A cysteine lies near the middle of this site, on a helix of the target, an AlpA family phage regulatory protein from Pseudomonadales. Beside it is a phenylalanine, and around the pair is a mostly helical surface of both polar and nonpolar side chains. The binder is a nanobody of 118 residues. All structures and binding effects described here come from computation, and none has been measured in a laboratory.

The target sequence, which may be one domain of the protein, is: MNSDQEIIRLSELPRLFSVSKSSIYVWIKQGLLPRPFRLGIGCSAMLRSEVHDILCFYASCPTLEEKRAFIANLPSQQAQRR

The starting nanobody is: EVQLVESGGGLVQPGGSLRLSCAASGYTFSSAAHGWYRQAPGKGREFVAAIFRTGNIFYADSVKGRFTISRDNSKNTVYLQMNSLRAEDTAVYYCAAHILSGGVSVYWGQGTQVTVSS

Residues are numbered sequentially along each chain, not by an antibody scheme. In the starting model, the binder's Phe52 and Phe58 in CDR2 and Phe47 in the framework gather around target Phe57. The binder's CDR3 lies along the helix from target His52 to Ser60, its Ala33 in CDR1 touches target Cys56, and its framework Tyr37 hydrogen-bonds to target Ser60. Every replacement is made in the binder, and each round is compared with the running best.

Round 1 makes Asn56Arg + Leu100Met. Asn56, in CDR2, only grazes target Asp53 and Pro75, while Leu100, in CDR3, rests on target His52. The pair is expected to help and becomes the running best. Arg56 now lies against target Pro75, and Met100 reaches target Cys56 as well as His52. Longer, flexible side chains may cover surface that was out of reach, though the gain cannot be divided between them.

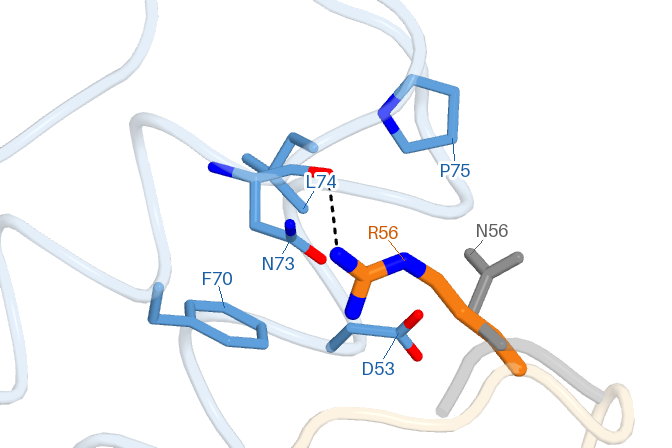
Asn56Arg is shown near target Asp53, Phe70 and Pro75, with the old side chain gray, the new one orange and target residues blue. Dashes in these pictures mark polar contacts in a single prediction; only those that persist from model to model count as bonds in the text.

Round 2 tries Phe52Glu + Arg56Glu in CDR2, where Phe52 contacts target Asp53, Phe57 and Phe70, and Arg56 meets target Pro75. This is expected to hurt badly. No reliable binding arrangement emerges. Plausibly, the two carboxylates are repelled by target Asp53, and the aromatic patch loses a ring that covered it.

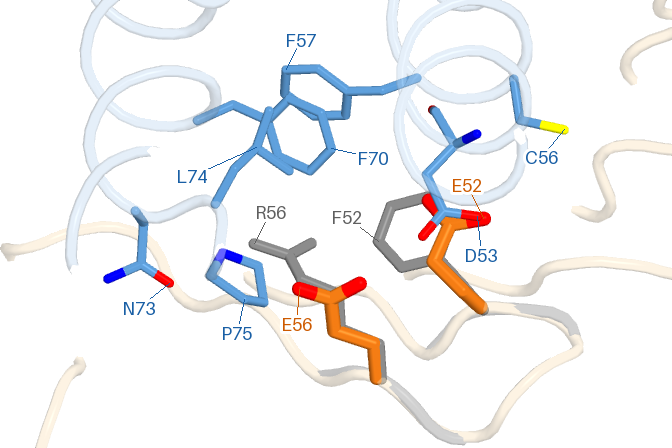
Phe52Glu + Arg56Glu is overlaid on the earlier pose, near target Asp53, Phe57, Phe70 and Pro75.

Round 3 combines Phe52Ile + Arg56Asp + Phe58Ser. Phe52 and Arg56 have the contacts just described, and Phe58 lies against target Ala69, Phe70 and Asn73. The combination is expected to hurt severely, and the model cannot place the binder with confidence. Losing both rings and adding an acid near target Asp53 are each possible causes.

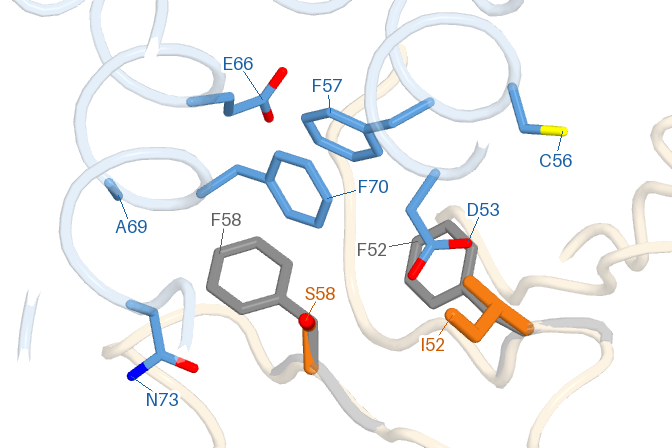
Phe52Ile and Phe58Ser are overlaid on the earlier pose, beside target Phe57, Ala69, Phe70 and Asn73.

Round 4 brings Phe52Thr + Phe58Leu + Val104Leu. The two rings share target Phe70, while Val104, in CDR3, sits on target Leu55, Cys56 and Ala59. Together these are expected to hurt a great deal. The pose becomes uncertain even with Arg56 retained, which suggests that smaller side chains cannot stand in for the rings, although the CDR3 replacement may contribute.

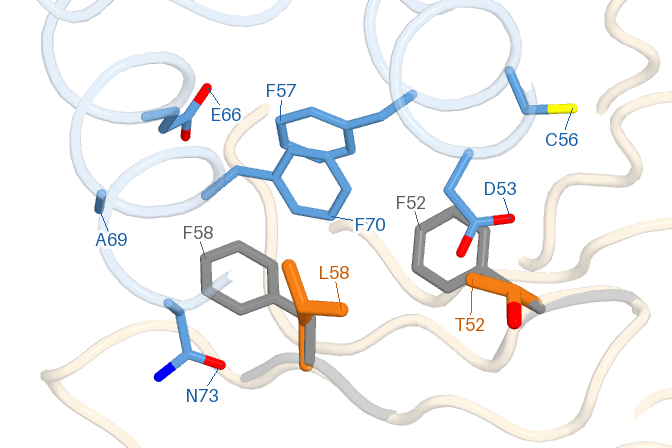
Phe52Thr and Phe58Leu are overlaid on the earlier pose, near target Asp53, Phe57 and Phe70.

Round 5 takes Val104Leu alone, at the spot where valine meets target Leu55, Cys56 and Ala59. It is expected to hurt, though less than the previous combination. Leucine touches the same residues, so the contacts do not explain the loss. The milder result does imply that the CDR2 replacements added to the damage in round 4.

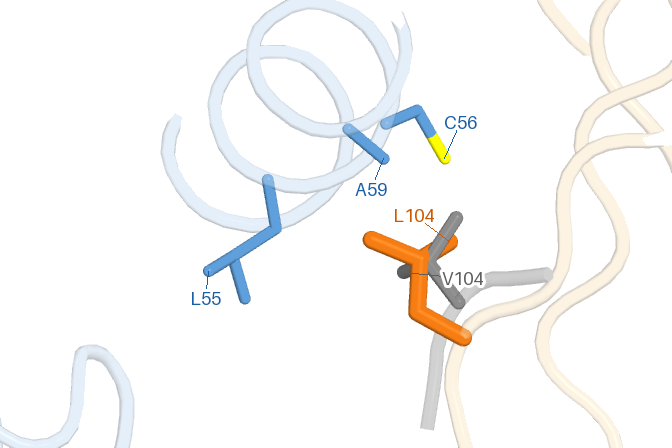
Val104Leu is shown against target Leu55, Cys56 and Ala59.

Round 6 pairs Thr54Asn + Arg56Lys in CDR2. Thr54 just brushes target Asp53, and Arg56 leans on target Pro75. The pair is expected to hurt greatly, leaving no dependable pose. Lysine keeps the positive charge but lacks arginine's flat guanidinium group, so charge alone may be insufficient here. The asparagine could also be responsible.

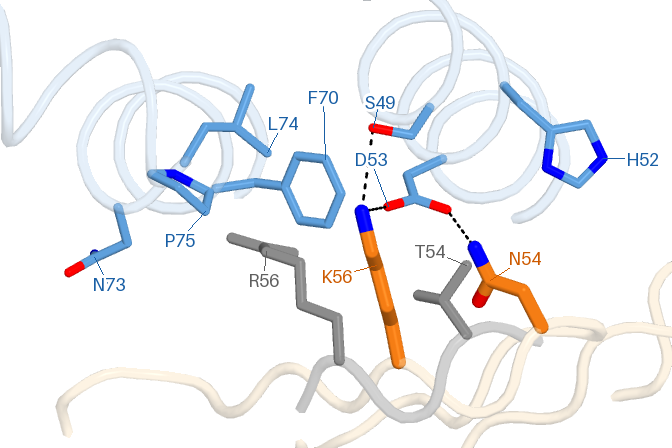
Thr54Asn + Arg56Lys is shown near target Ser49, Asp53 and Pro75.

Round 7 makes Val106Tyr, replacing a CDR3 valine that rests on target Ala59. This single replacement is expected to hurt substantially. The tyrosine contacts target Ser60 instead, probably because its ring is too large for the place the valine fills against the helix.

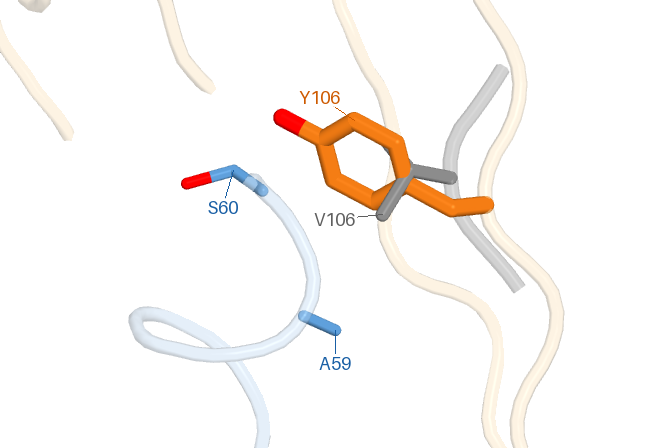
Val106Tyr is shown beside target Ala59 and Ser60.

Round 8 changes CDR3 with His98Gln + Ser101Asp + Val104Leu. His98 touches target Cys56 and hydrogen-bonds to its backbone, Ser101 has no lasting contact, and Val104 covers target Leu55, Cys56 and Ala59. The set is expected to help, and all three replacements enter the running best. Gln98 stays against target Cys56 but hydrogen-bonds to target Ser60, Leu104 keeps the valine's partners, and Asp101 makes no steady contact. In CDR2, the binder's Arg53 gains packing and a hydrogen bond with target His52. These new polar contacts may account for the gain, but no single replacement can be credited. Since Val104Leu was unfavorable alone, it is either offset by the others or better suited to its new neighbors.

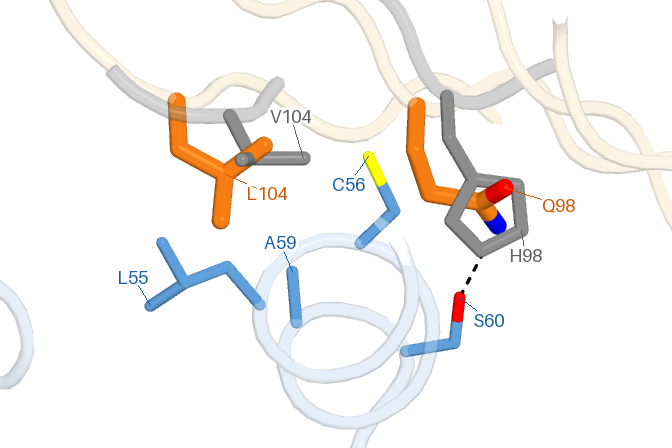
His98Gln and Val104Leu are shown along target Leu55, Cys56, Ala59 and Ser60.

Round 9 tries Leu104His, where leucine spans target Leu55, Cys56 and Ala59. The replacement is expected to hurt. Histidine keeps only target Leu55, and the binder's Arg53 loses its hydrogen bond to target His52, although the binder's Phe52 and Met100 pick up contact with target Cys56. A flat, polar ring seems a poorer match for this nonpolar patch.

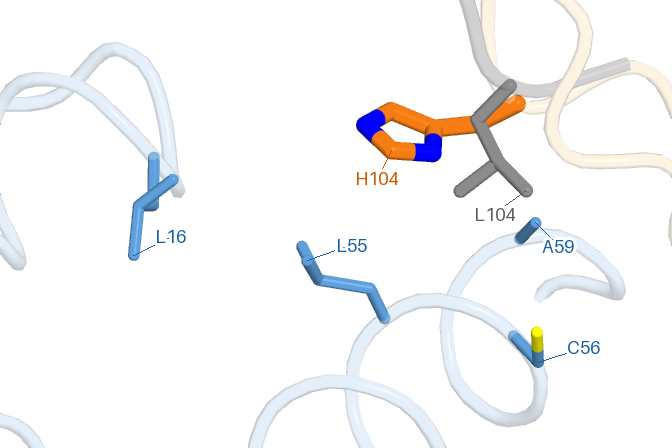
Leu104His is shown near target Leu16, Leu55, Cys56 and Ala59.

Round 10 makes Leu104Tyr, exchanging the same leucine on target Leu55, Cys56 and Ala59. Here the change is expected to hurt heavily, and no convincing pose is found. Taken with the histidine result, this suggests that the patch suits a compact aliphatic side chain and has little room for a long, rigid ring.

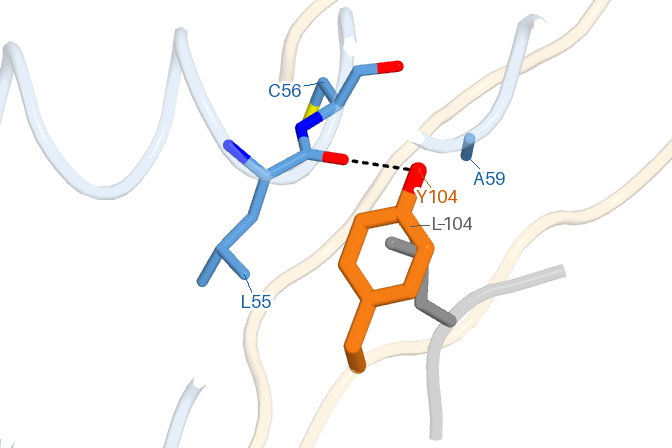
Leu104Tyr is shown with target Leu55, Cys56 and Ala59.

Round 11 restores a starting residue with Arg56Asn. In the running best, Arg56 forms a salt bridge with target Asp53 and lies against target Phe70 and Pro75. The reversal is expected to hurt sharply, and the binder's placement becomes unreliable. Asparagine is short and neutral, so it probably supplies neither the charge pairing nor the reach. The starting design did dock with asparagine, so this dependence on arginine may reflect the other replacements made since.

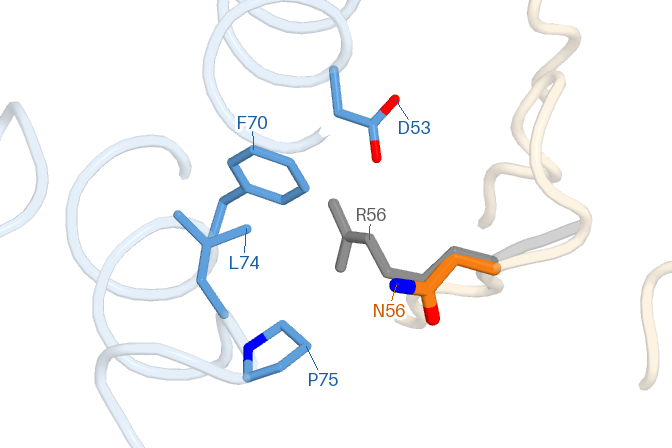
Arg56Asn is overlaid on the earlier pose, near target Asp53, Phe70, Leu74 and Pro75.

Round 12 combines Arg56Leu + Gln98Trp + Leu104Met. Arg56 pairs with target Asp53, Gln98 touches target Cys56 and hydrogen-bonds to target Ser60, and Leu104 covers the patch around target Leu55. The trio is expected to hurt considerably. With no trustworthy pose to inspect, the cause is open, but leucine cannot form the salt bridge and tryptophan may crowd the helix.

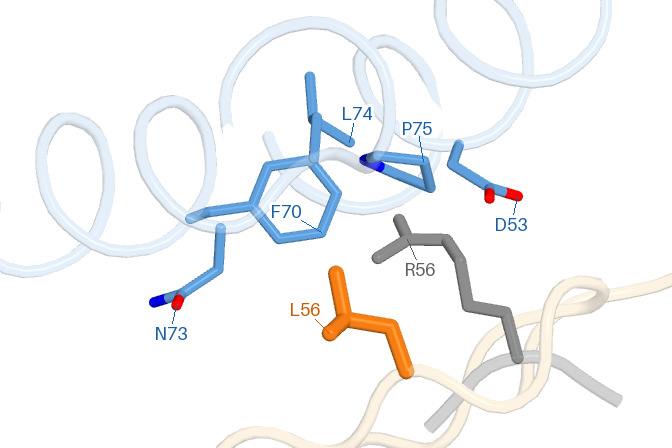
Arg56Leu is shown near target Asp53, Phe70 and Pro75.

Round 13 makes Thr54Gly + Arg56Leu + Met100Phe. Thr54 skims target Asp53, Arg56 bridges to that same aspartate, and Met100 lies on target His52 and Leu55. These are expected to hurt badly, and the model settles on no clear arrangement. Loss of the arginine is a likely factor, given round 11, so little can be concluded about the glycine or phenylalanine.

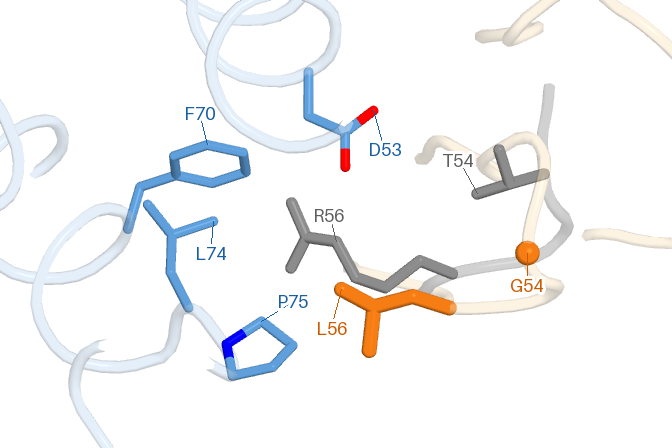
Thr54Gly and Arg56Leu are shown near target Asp53, Phe70 and Pro75.

Round 14 pairs Gln98Tyr + Met100Leu. Gln98 engages target Cys56 and Ser60, and Met100 meets target His52 and Leu55. The pair is expected to hurt by a wide margin. Tyr98 still touches target Cys56 but makes no hydrogen bond to Ser60, Leu100 reaches only target His52, and the binder's Arg53 no longer packs against that histidine. The lost hydrogen bond and the added bulk at position 98 are plausible causes, though neither replacement is isolated.

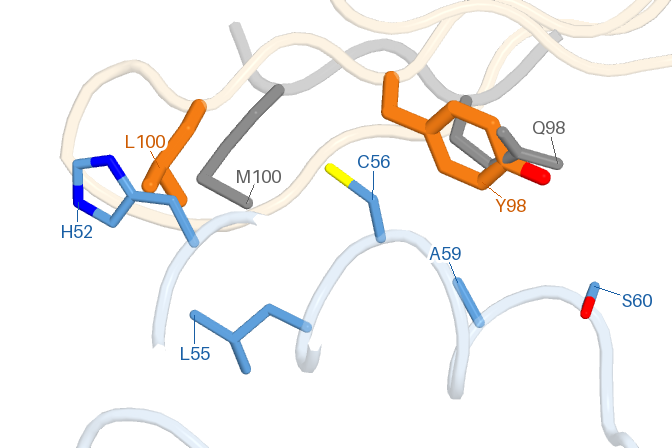
Gln98Tyr + Met100Leu is shown along target His52, Leu55, Cys56 and Ser60.

Round 15 tries Met100Tyr alone, replacing the methionine on target His52 and Leu55. It is expected to make little difference, and methionine stays in the running best. The tyrosine only grazes target His52. Giving up this packing at so little cost suggests that position 100 is peripheral, with room for a ring to turn aside.

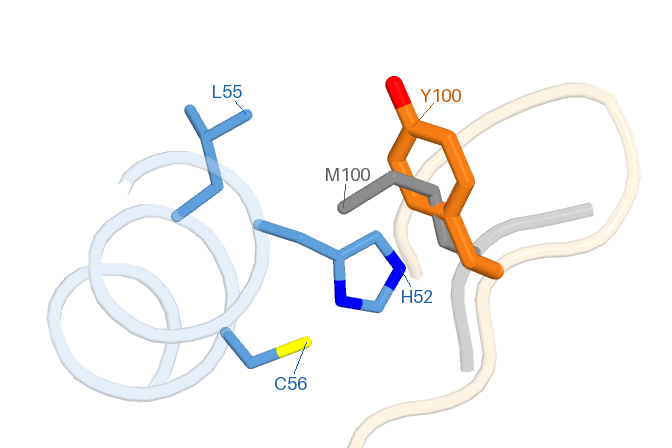
Met100Tyr is shown near target His52, Leu55 and Cys56.

Round 16 makes Thr54Arg, where the threonine has only a glancing contact with target Asp53. The replacement is expected to help and joins the running best. Arg54 itself merely brushes target Ser49, while the binder's Arg56 gains contact with target Leu74. Direct contacts explain little here. Extra positive charge near target Glu50 and Asp53 may be favorable, or the loop may settle slightly differently.

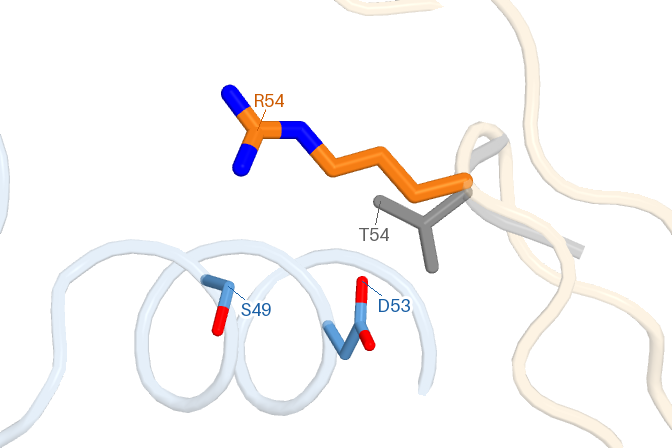
Thr54Arg is shown beside target Ser49 and Asp53.

Round 17 tests Phe58Val, at a ring that now touches target Phe57, Ala69, Phe70 and Asn73. On its own, this is expected to hurt severely, and no credible pose remains. Valine is also hydrophobic, so the likely shortfall is size and shape: a short, branched side chain cannot span the two helices as the ring does.

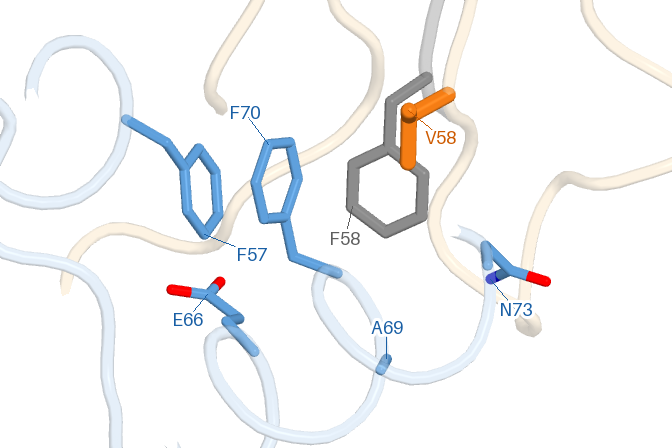
Phe58Val is shown among target Phe57, Glu66, Ala69, Phe70 and Asn73.

Round 18 brings Arg53Lys + Met100Leu + Val106Leu. The binder's Arg53 rests on target His52, Met100 on target His52 and Leu55, and Val106 on target Ala59. Though each is chemically conservative, together they are expected to hurt greatly. Lys53 has no stable contact, Leu100 keeps only target His52, and Leu106 just skims target Ala59 and Ser60. The binder's Gln98 also loses its hydrogen bond to target Ser60, and its Leu104 leaves target Leu55. The fit along the helix appears to loosen as a whole.

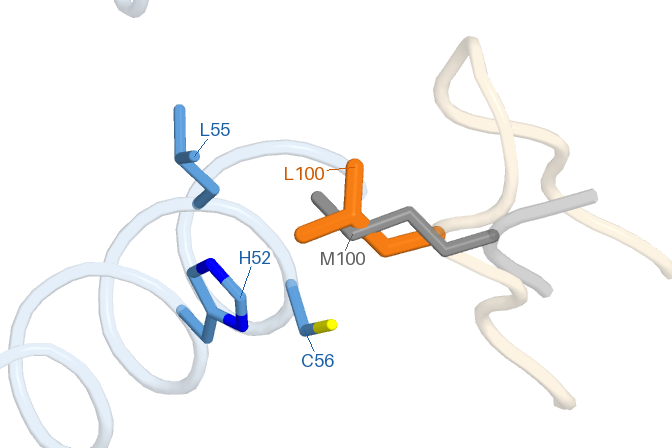
Met100Leu is shown near target His52, Leu55 and Cys56.

Round 19 combines Phe52Leu + Arg56Pro + Phe58Leu. Phe52 contacts target Asp53, Cys56, Phe57 and Phe70; Arg56 pairs with target Asp53 and lies on target Leu74 and Pro75; and Phe58 spans from target Phe57 to Asn73. The set is expected to hurt heavily, with no well-defined pose. It removes both rings and the salt bridge at once, and proline may also distort the loop.

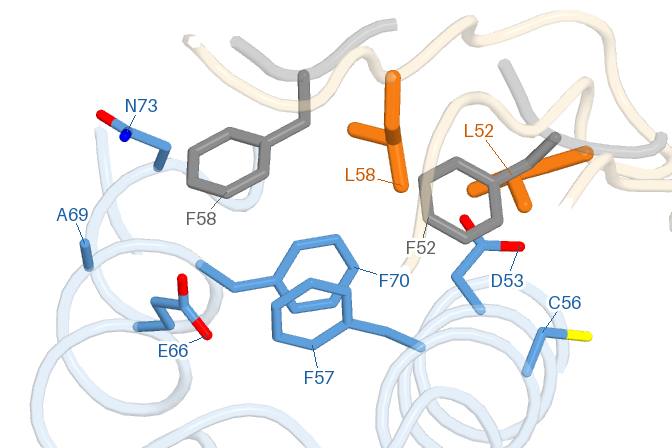
Phe52Leu and Phe58Leu are shown near target Cys56, Phe57, Ala69 and Phe70.

The best design overall comes from round 16 and carries Thr54Arg + Asn56Arg + His98Gln + Leu100Met + Ser101Asp + Val104Leu. It is predicted to bind far better than the start, with a confidently modelled interface.

Its sequence is: EVQLVESGGGLVQPGGSLRLSCAASGYTFSSAAHGWYRQAPGKGREFVAAIFRRGRIFYADSVKGRFTISRDNSKNTVYLQMNSLRAEDTAVYYCAAQIMDGGLSVYWGQGTQVTVSS

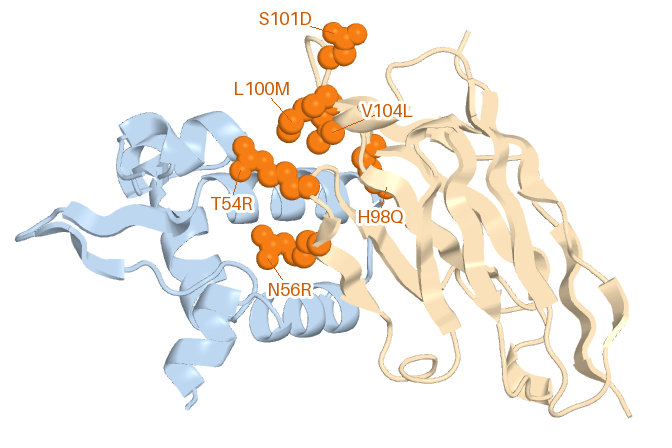
The whole final complex is shown with the target pale blue, the binder pale orange and the side chains that differ from the start as orange spheres.

Against this target, the predictions favor aromatic cover for target Phe57 and Phe70, supplied by the binder's Phe47, Phe52 and Phe58. The evidence is direct for Phe58, whereas Phe52 was replaced only in unfavorable combinations and Phe47 was never varied. Beside these rings, they favor arginine at binder position 56, pairing with target Asp53 and lying on target Leu74 and Pro75. A second arginine at binder position 54 is favored despite little direct contact, and the binder's Arg53 covers target His52.

Along the helix bearing target Cys56, the predictions favor modest side chains: valine or leucine at binder position 104 on target Leu55, Cys56 and Ala59, with the choice apparently depending on its neighbors, and valine at binder position 106. Target Ser60 takes hydrogen bonds from the binder's Tyr37 and Gln98, although the glutamine's benefit was never isolated. Binder position 100 accepts methionine or tyrosine. The predictions argue against shrinking the CDR2 rings, giving up Arg56, placing acids near target Asp53, and putting bulky aromatics at binder positions 104, 106 and probably 98.